# Recognition of a Bacillota AAA family ATPase by a helical minibinder

The target was an AAA family ATPase from Bacillota, possibly a single domain of it: MLKKFAVENFKNFQERIVLDLSDTNKYTFNSQLISNNIAQDIVIFGKNGSGKSNLCYAIMDIINNLTNYDKTIPDIHPMVNLNSDKDFASFHYEFAFSDHTLTYDYKKNAKNEFLIETLKIDHEEYIHYNYQDDCGFTKLPGTETLNTKLDTKTLSFVKYVAANSVLQDQEINNVFLEFIDYVKRMLMFYSLKENKYYGYTIGSEDIMDKIVRMGKLKDFEKFLCSLELPCQLESEMINGRHEVYVIFTHGKARFYDIASTGTKALTLFYYWLIQANQASLIIMDEFDAFYHYELSETIVKTILQSVKGQAIFTSHNTGLMNNTLFRPDCLYILSKKGLHPLSHLTDKELREAHNLQKMYKAGAFDEEG

The starting design was a 79-residue minibinder: SLEEEYEEAYEEYEKLFEEQEELLERRKAEFAEQGIHLSALRVSDKINNEEELREIEEGLIATYMLMKELEKKIEEENQ

Predicted complex (target, then binder):
Amino acid sequence: MLKKFAVENFKNFQERIVLDLSDTNKYTFNSQLISNNIAQDIVIFGKNGSGKSNLCYAIMDIINNLTNYDKTIPDIHPMVNLNSDKDFASFHYEFAFSDHTLTYDYKKNAKNEFLIETLKIDHEEYIHYNYQDDCGFTKLPGTETLNTKLDTKTLSFVKYVAANSVLQDQEINNVFLEFIDYVKRMLMFYSLKENKYYGYTIGSEDIMDKIVRMGKLKDFEKFLCSLELPCQLESEMINGRHEVYVIFTHGKARFYDIASTGTKALTLFYYWLIQANQASLIIMDEFDAFYHYELSETIVKTILQSVKGQAIFTSHNTGLMNNTLFRPDCLYILSKKGLHPLSHLTDKELREAHNLQKMYKAGAFDEEG
Amino acid sequence: SLEEEYEEAYEEYEKLFEEQEELLERRKAEFAEQGIHLSALRVSDKINNEEELREIEEGLIATYMLMKELEKKIEEENQ
């Protein structure tokens, strides 16, 4: 599980910004949001261009190092803050895998060139590369004969080790492989209007045709029925594409011609959900921008019940700032003062009966300047 | 300033969210007076084509897109 993330000198984040998912409280309600003292599911709020999307892009930057996925998303590249005297951004990841801690650190300049890359397991350096000196090492069992000279600044040495080694079945190697697998299964959804996502799958395809081709149309019908939106759906192949119809007593209509805004949103969300089933981490950036509270809560509830991996939601909508679906240590505010859970933004002991949204609107979580 | 424009857009966005919630609660109560007990999700589905809801939804999209444009300009100004 992702335990901690930090980034420095990236886009609007000149100073180091830290997401510490292990900084949890001992609440007895909504305990399913915590796994092994790590927040599994969180919401990040922010005002005034706080950089919520930039934080999401920063978290996803690790995919650019460790995978060969196609990059069709604009502007995921590291962007060094130009108000800084540093010409590089610094990234830090901490993971908990079984009884082990893995840390992954790297620095990249504005040209997407590595300066340094370090991987530790249980605080011991197993992989290190200095790109200025074009030298490094690996201590993973079975990597003793690797050539440790890359002759490039754009290739991750960790990726090179993973791709060019036959790793023996040992506990340390299994931790490293869990890390690589975790990164390969990260997924970000960042545009509700355009059906855009980034990670182990990329697309903006025709949603209804895809649902039918996956054999999921009846499952989708049951999903809508479970949300008190019963309809009878049928498909027909027209011009090489599947068209979906709602069946009525006296005729049929094309699904998208008659679907409400909420039903279209749930259709997109259902499609994301069936893609996310194997995700290690889902990031849903501003997923609720156009939706009323009950629809947004329904989406969150469905993800929390269906996805086994971690989830990070970002929202402008403080209706999710509540103890019904979440808890104070899983609700974060991003501001110019950093990223903090509600439990760190007040001296008051927060309890299940508190109305967190009303407290927020009353200024109870304002950071002192 | 761009930051003041952003705050104005954010306030309008929040106002429209509140109007949406008020509309759905009012219409839910109207259906309940007729013996029809619906969730807000079902209510929004039934009134999808009504002008009042469509105007609120269009306003939410417009103010959100303005907020995103202003965020980008603020980021560029701070570079």

The site centered on the target stretch from E286 to E294. Binder helix 1 lay against target Y291, H292 and Y293, helix 2 met target L229, L266 and E294, and helix 3 ran past target T261, F290 and E286 toward N54 and N83. All structures and effects described here were computed, and none rests on a binding measurement.

Each round was made from the running best and compared with it. Substitutions always refer to the binder.

## 1. Y6N, Q20I, L24Q and L41A

Binder Y6 rested on target N48, Q20 and L24 on target H292, and L41 among target L229, L266 and H292. The variant ranked far lower than the start and was dropped. It could not be placed reliably on the target. Loss of nonpolar bulk was a plausible cause, though no substitution was tested alone.

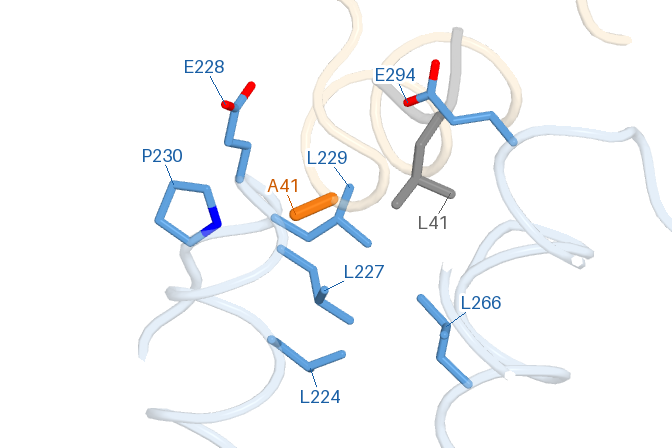
L41A, laid onto the earlier design's pose near target L229, L266 and E294, with the old side chain gray, the new one orange and target residues blue. In every panel, a dashed line is a polar contact in that particular model; the description keeps to bonds found in a majority of the models.

## 2. E21N and Y64R

Binder E21 leaned on target Y293 and hydrogen-bonded to its backbone, while Y64 bonded to target E286 and covered A289, F290 and H316. The calculation strongly disfavored the pair. Binder N21 kept only the hydrogen bond, and R64 formed a salt bridge with target E286 but left F290. The charge pair apparently could not make up for the lost packing.

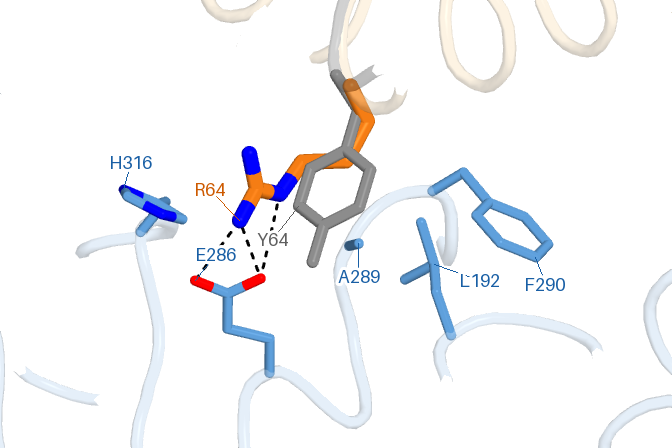
Y64R beside target E286, A289, F290 and H316.

## 3. Y6W and L60I

Binder Y6 lay against target N48, and L60 grazed target F290. The variant scored about level with the start and was not kept. The larger W6 also reached target K47, but binder Q20 and E21 lost their bonds to the target backbone, so gains and losses may have canceled.

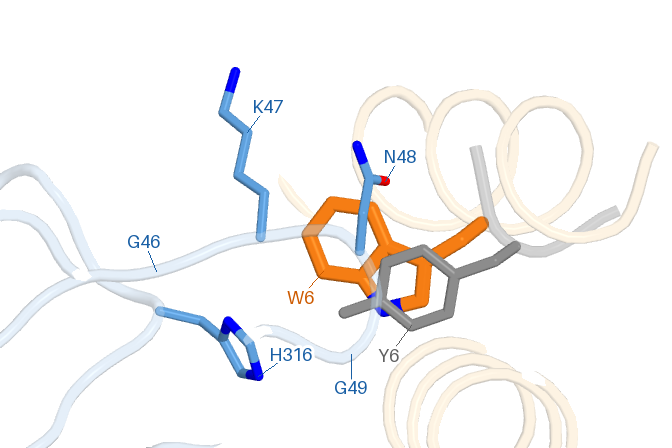
Y6W beside target K47, N48 and H316.

## 4. Y10D and E71R

Binder Y10 brushed target H316, and E71 sat against target G49, near the like charge of E286. Together the substitutions were predicted to be very harmful. Both new residues made only slight contact, and binder K68 lost its salt bridge to target E286. An arginine one turn from K68 may have disturbed that pairing, although Y10D could also have been responsible.

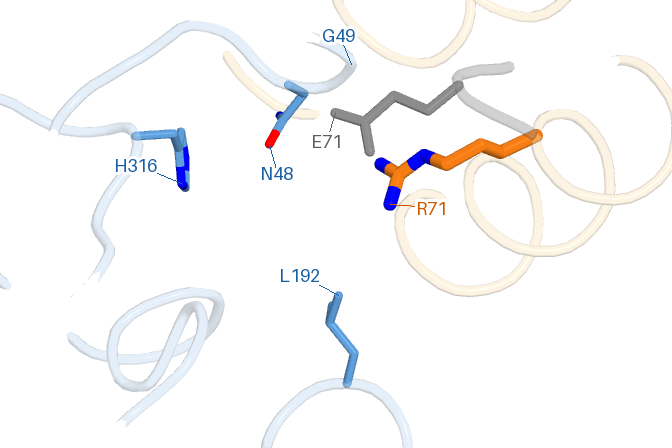
E71R near target N48, G49 and H316.

## 5. F17L, L24R, A40L and R42Y

Binder F17 contacted target Y291 and N317, L24 met target H292, A40 met target E294, and R42 bonded to the backbone of target E228. This set scored far below the start. The model gave no dependable placement, so contacts could not explain the result.

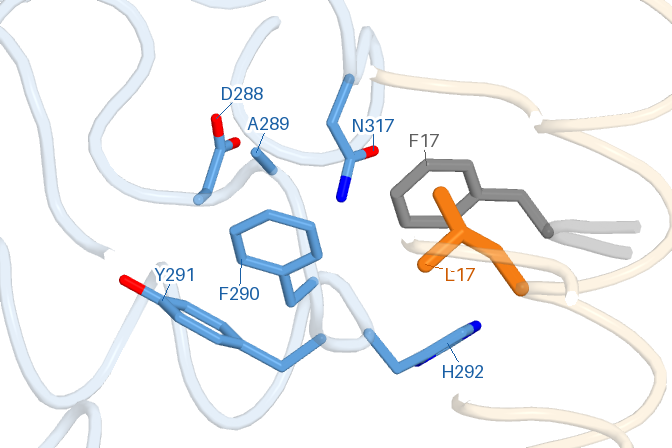
F17L near target Y291, H292 and N317.

## 6. S39T and L60I

Binder S39 hydrogen-bonded to target E294, while L60 lay at the edge of target F290. The pair was predicted to be harmless but no help, and the start remained the running best. Binder T39 gave up the bond and I60 stayed peripheral, which suggested that the serine's bond was dispensable.

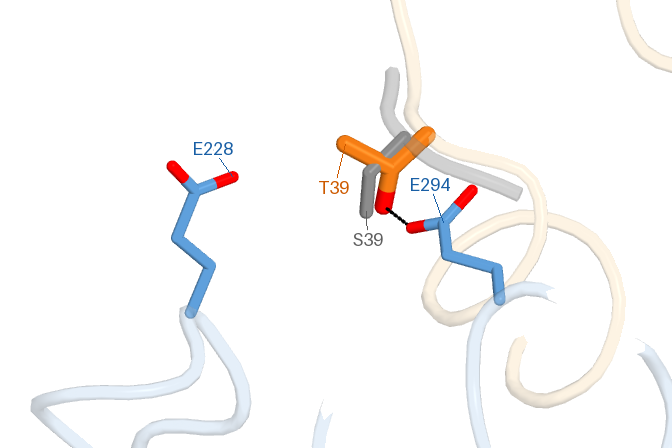
S39T beside target E228 and E294.

## 7. N48H and Q79L

Binder N48 rested on target S260 and bonded to the backbone of T261, and binder Q79 skimmed target L82 and N83. The ranking was essentially unchanged, and neither substitution was retained. Binder H48 bonded to the backbone of target I258 instead, and L79 settled against target K11 and L82. These exchanges seemed roughly even.

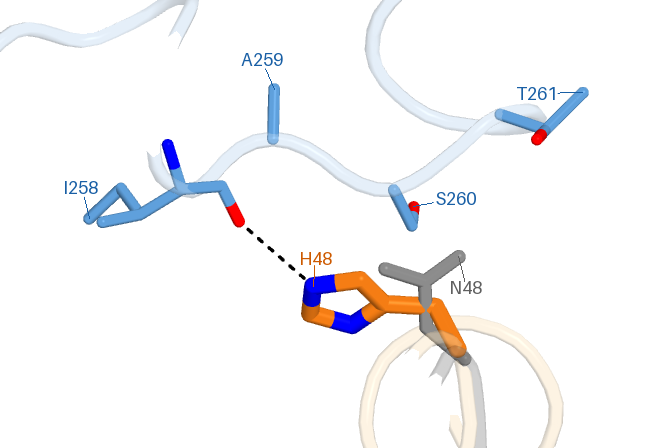
N48H beside target I258, S260 and T261.

## 8. E21S and E57D

Binder E21 and E57 packed against and hydrogen-bonded to target Y293 and T261, respectively. Shortening both was disfavored by the calculation. Binder S21 held no lasting contact and D57 only grazed target T261, so the reach of one or both glutamates probably mattered.

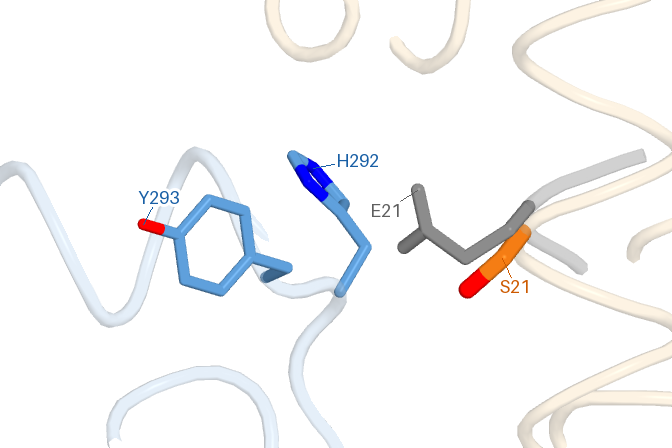
E21S near target H292 and Y293.

## 9. L41I and R42A

Binder L41 sat among target L229, L266 and H292, and R42 bonded to the backbone of target E228. The variant ranked higher and became the running best. Binder I41 still touched target L229 and kept its backbone bond to E294, but now also fitted against target E294, L295 and T298. Binder S39 gained hydrogen bonds to target E228. The β-branched isoleucine may have suited this largely nonpolar patch better, or removing the arginine may have made room for S39.

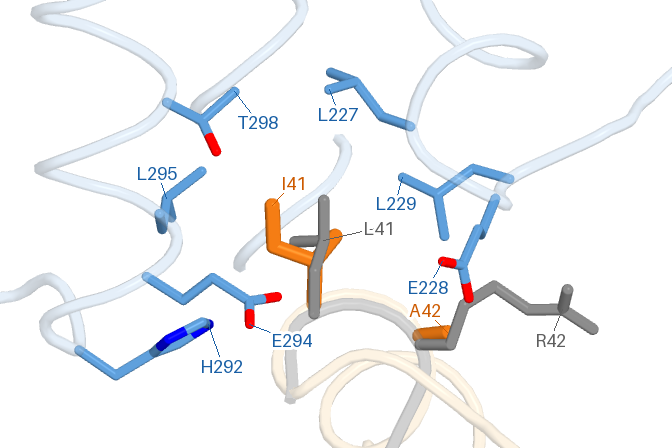
L41I and R42A among target E228, L229, E294, L295 and T298.

## 10. F17I, A40V, A42L and N78H

Binder F17 touched target N317 and A42 made little contact, while the backbones of A40 and N78 bonded to target E294 and N83, respectively. The combination scored far below the running best. Binder H78 kept its bond, but I17 made only light contact, and both V40 and I41 lost their backbone bonds to target E294. Added bulk may have displaced the start of helix 2.

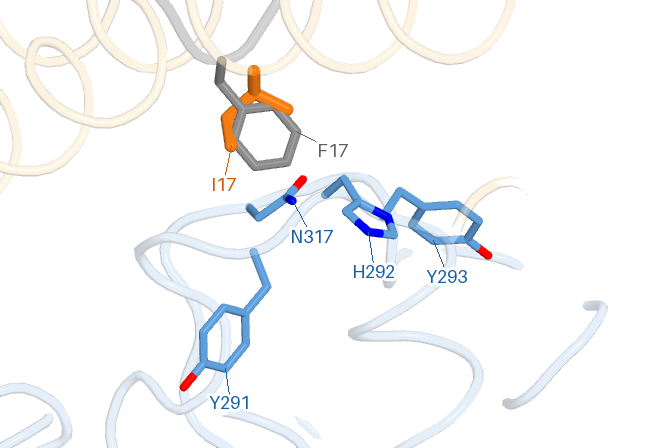
F17I near target Y291, Y293 and N317.

## 11. F17P, E21Y, L38F and A42E

Binder F17 and E21 met target N317 and Y293, respectively, and binder L38 and A42 lightly touched target E228. These changes were heavily disfavored, and no trustworthy complex emerged. Proline may have distorted helix 1, and E42 may have repelled target E228, but neither effect was isolated.

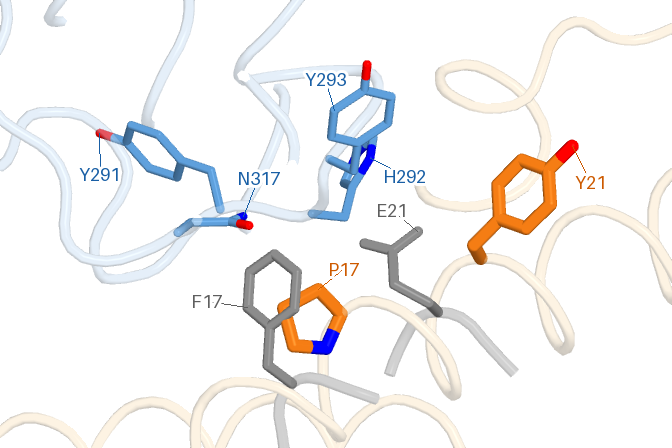
F17P and E21Y near target Y291, H292, Y293 and N317.

## 12. Y6W, F17H, Q20M and S44V

Binder Y6 contacted target N48, F17 contacted target N317, and Q20 bonded to the backbone of target H292, which binder S44 only brushed. The calculation favored this set, and all four substitutions were carried forward. Binder W6 spread across target K47, N48 and H316, and binder I74 gained contact with target N48, whereas H17, M20 and V44 touched the target only lightly. The broad indole offered a plausible reason, but Y6W had brought no net gain in round 3, so its context probably mattered.

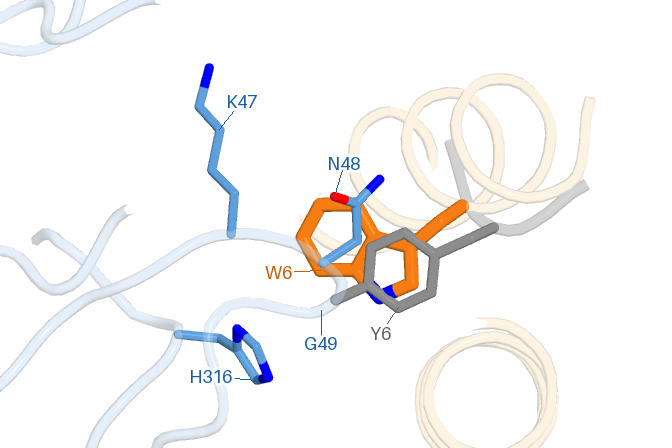
Y6W beside target K47, N48, G49 and H316.

## 13. I41L and N48Q

Binder I41 lay against target L229, E294, L295 and T298, and binder N48 against target S260 and T261. The variant ranked lower and was set aside. Binder L41 touched target H292 and L295 but left L229 and T298, while binder Q48 bonded to the backbone of target I258. A similar change of bond had been harmless in round 7, which made the leucine the likelier cause.

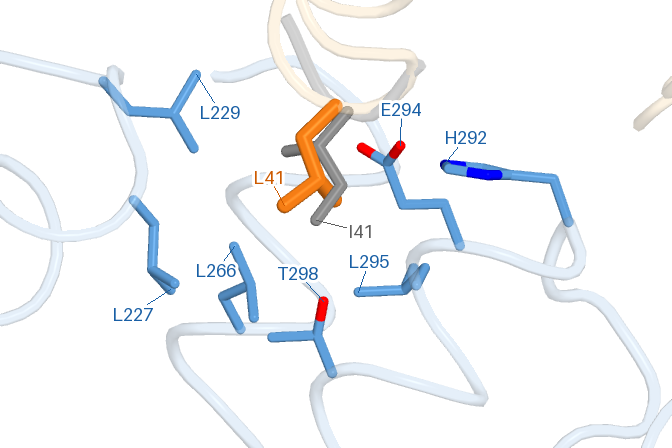
I41L among target L229, H292, L295 and T298.

## 14. E21D, L24F, I61V and Q79M

Binder E21, L24, I61 and Q79 rested on target Y293, H292, F290 and K11, respectively. The predicted effect was severely harmful. Although binder M79 added backbone bonds to target L82 and N83, binder D21 lost its packing against target Y293, and I41 lost its backbone bond to target E294. Binder E25 also came close to the like charge of E294. Damage at the center probably outweighed the gain at the terminus.

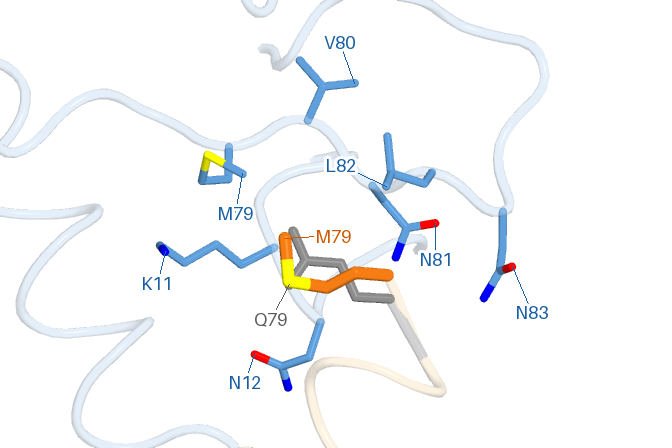
Q79M near target K11, L82 and N83.

## 15. D45L and K68E

Binder D45 touched target L229 and bonded to S260, and binder K68 formed a salt bridge with target E286. The pair ranked far lower, leaving the running best unchanged. Binder L45 met target L229, G262 and T263 without a hydrogen bond, E68 faced the like charge of target E286, and I41 lost its hold on target L229 and E294. Repulsion and an unseated helix 2 may both have contributed.

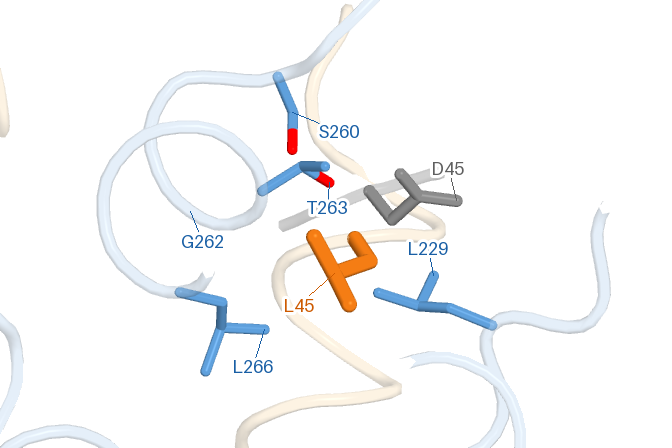
D45L among target L229, S260, G262 and T263.

## What the target wanted from a binder

The best design came from round 12, carried Y6W, F17H, Q20M, L41I, R42A and S44V, and scored far above the start with a confidently predicted interface: SLEEEWEEAYEEYEKLHEEMEELLERRKAEFAEQGIHLSAIAVVDKINNEEELREIEEGLIATYMLMKELEKKIEEENQ

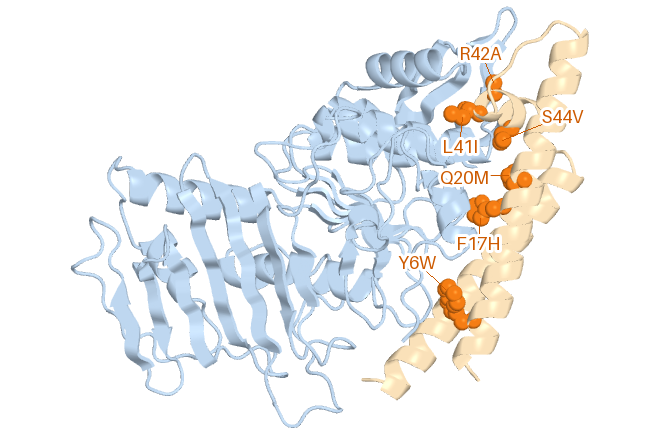
The whole final complex, with the target pale blue, the binder pale orange and side chains that differ from the start as orange spheres.

Because substitutions always came in groups, preferences at single positions remained inferences. On binder helix 2, the predictions favored isoleucine at 41 against target L229, L295 and T298, flanked by small residues at 40 and 42, with the backbone bonds to target E294 intact. They also favored keeping the polar D45 beside target S260.

On helix 1, the favored pattern was a large aromatic at 6 against target K47 and N48, phenylalanine or histidine at 17, and a glutamate at 21 long enough to lie against target Y293. On helix 3, it was E57 reaching target T261, Y64 both bonding to target E286 and covering F290, and a positive K68 paired with target E286.

The changes to avoid, according to the predictions, were those that crowded the start of helix 2, shortened the contacting glutamates, put proline inside helix 1 or placed an acid at 68. Extra bonds at the rim did not appear to compensate for a disturbed center.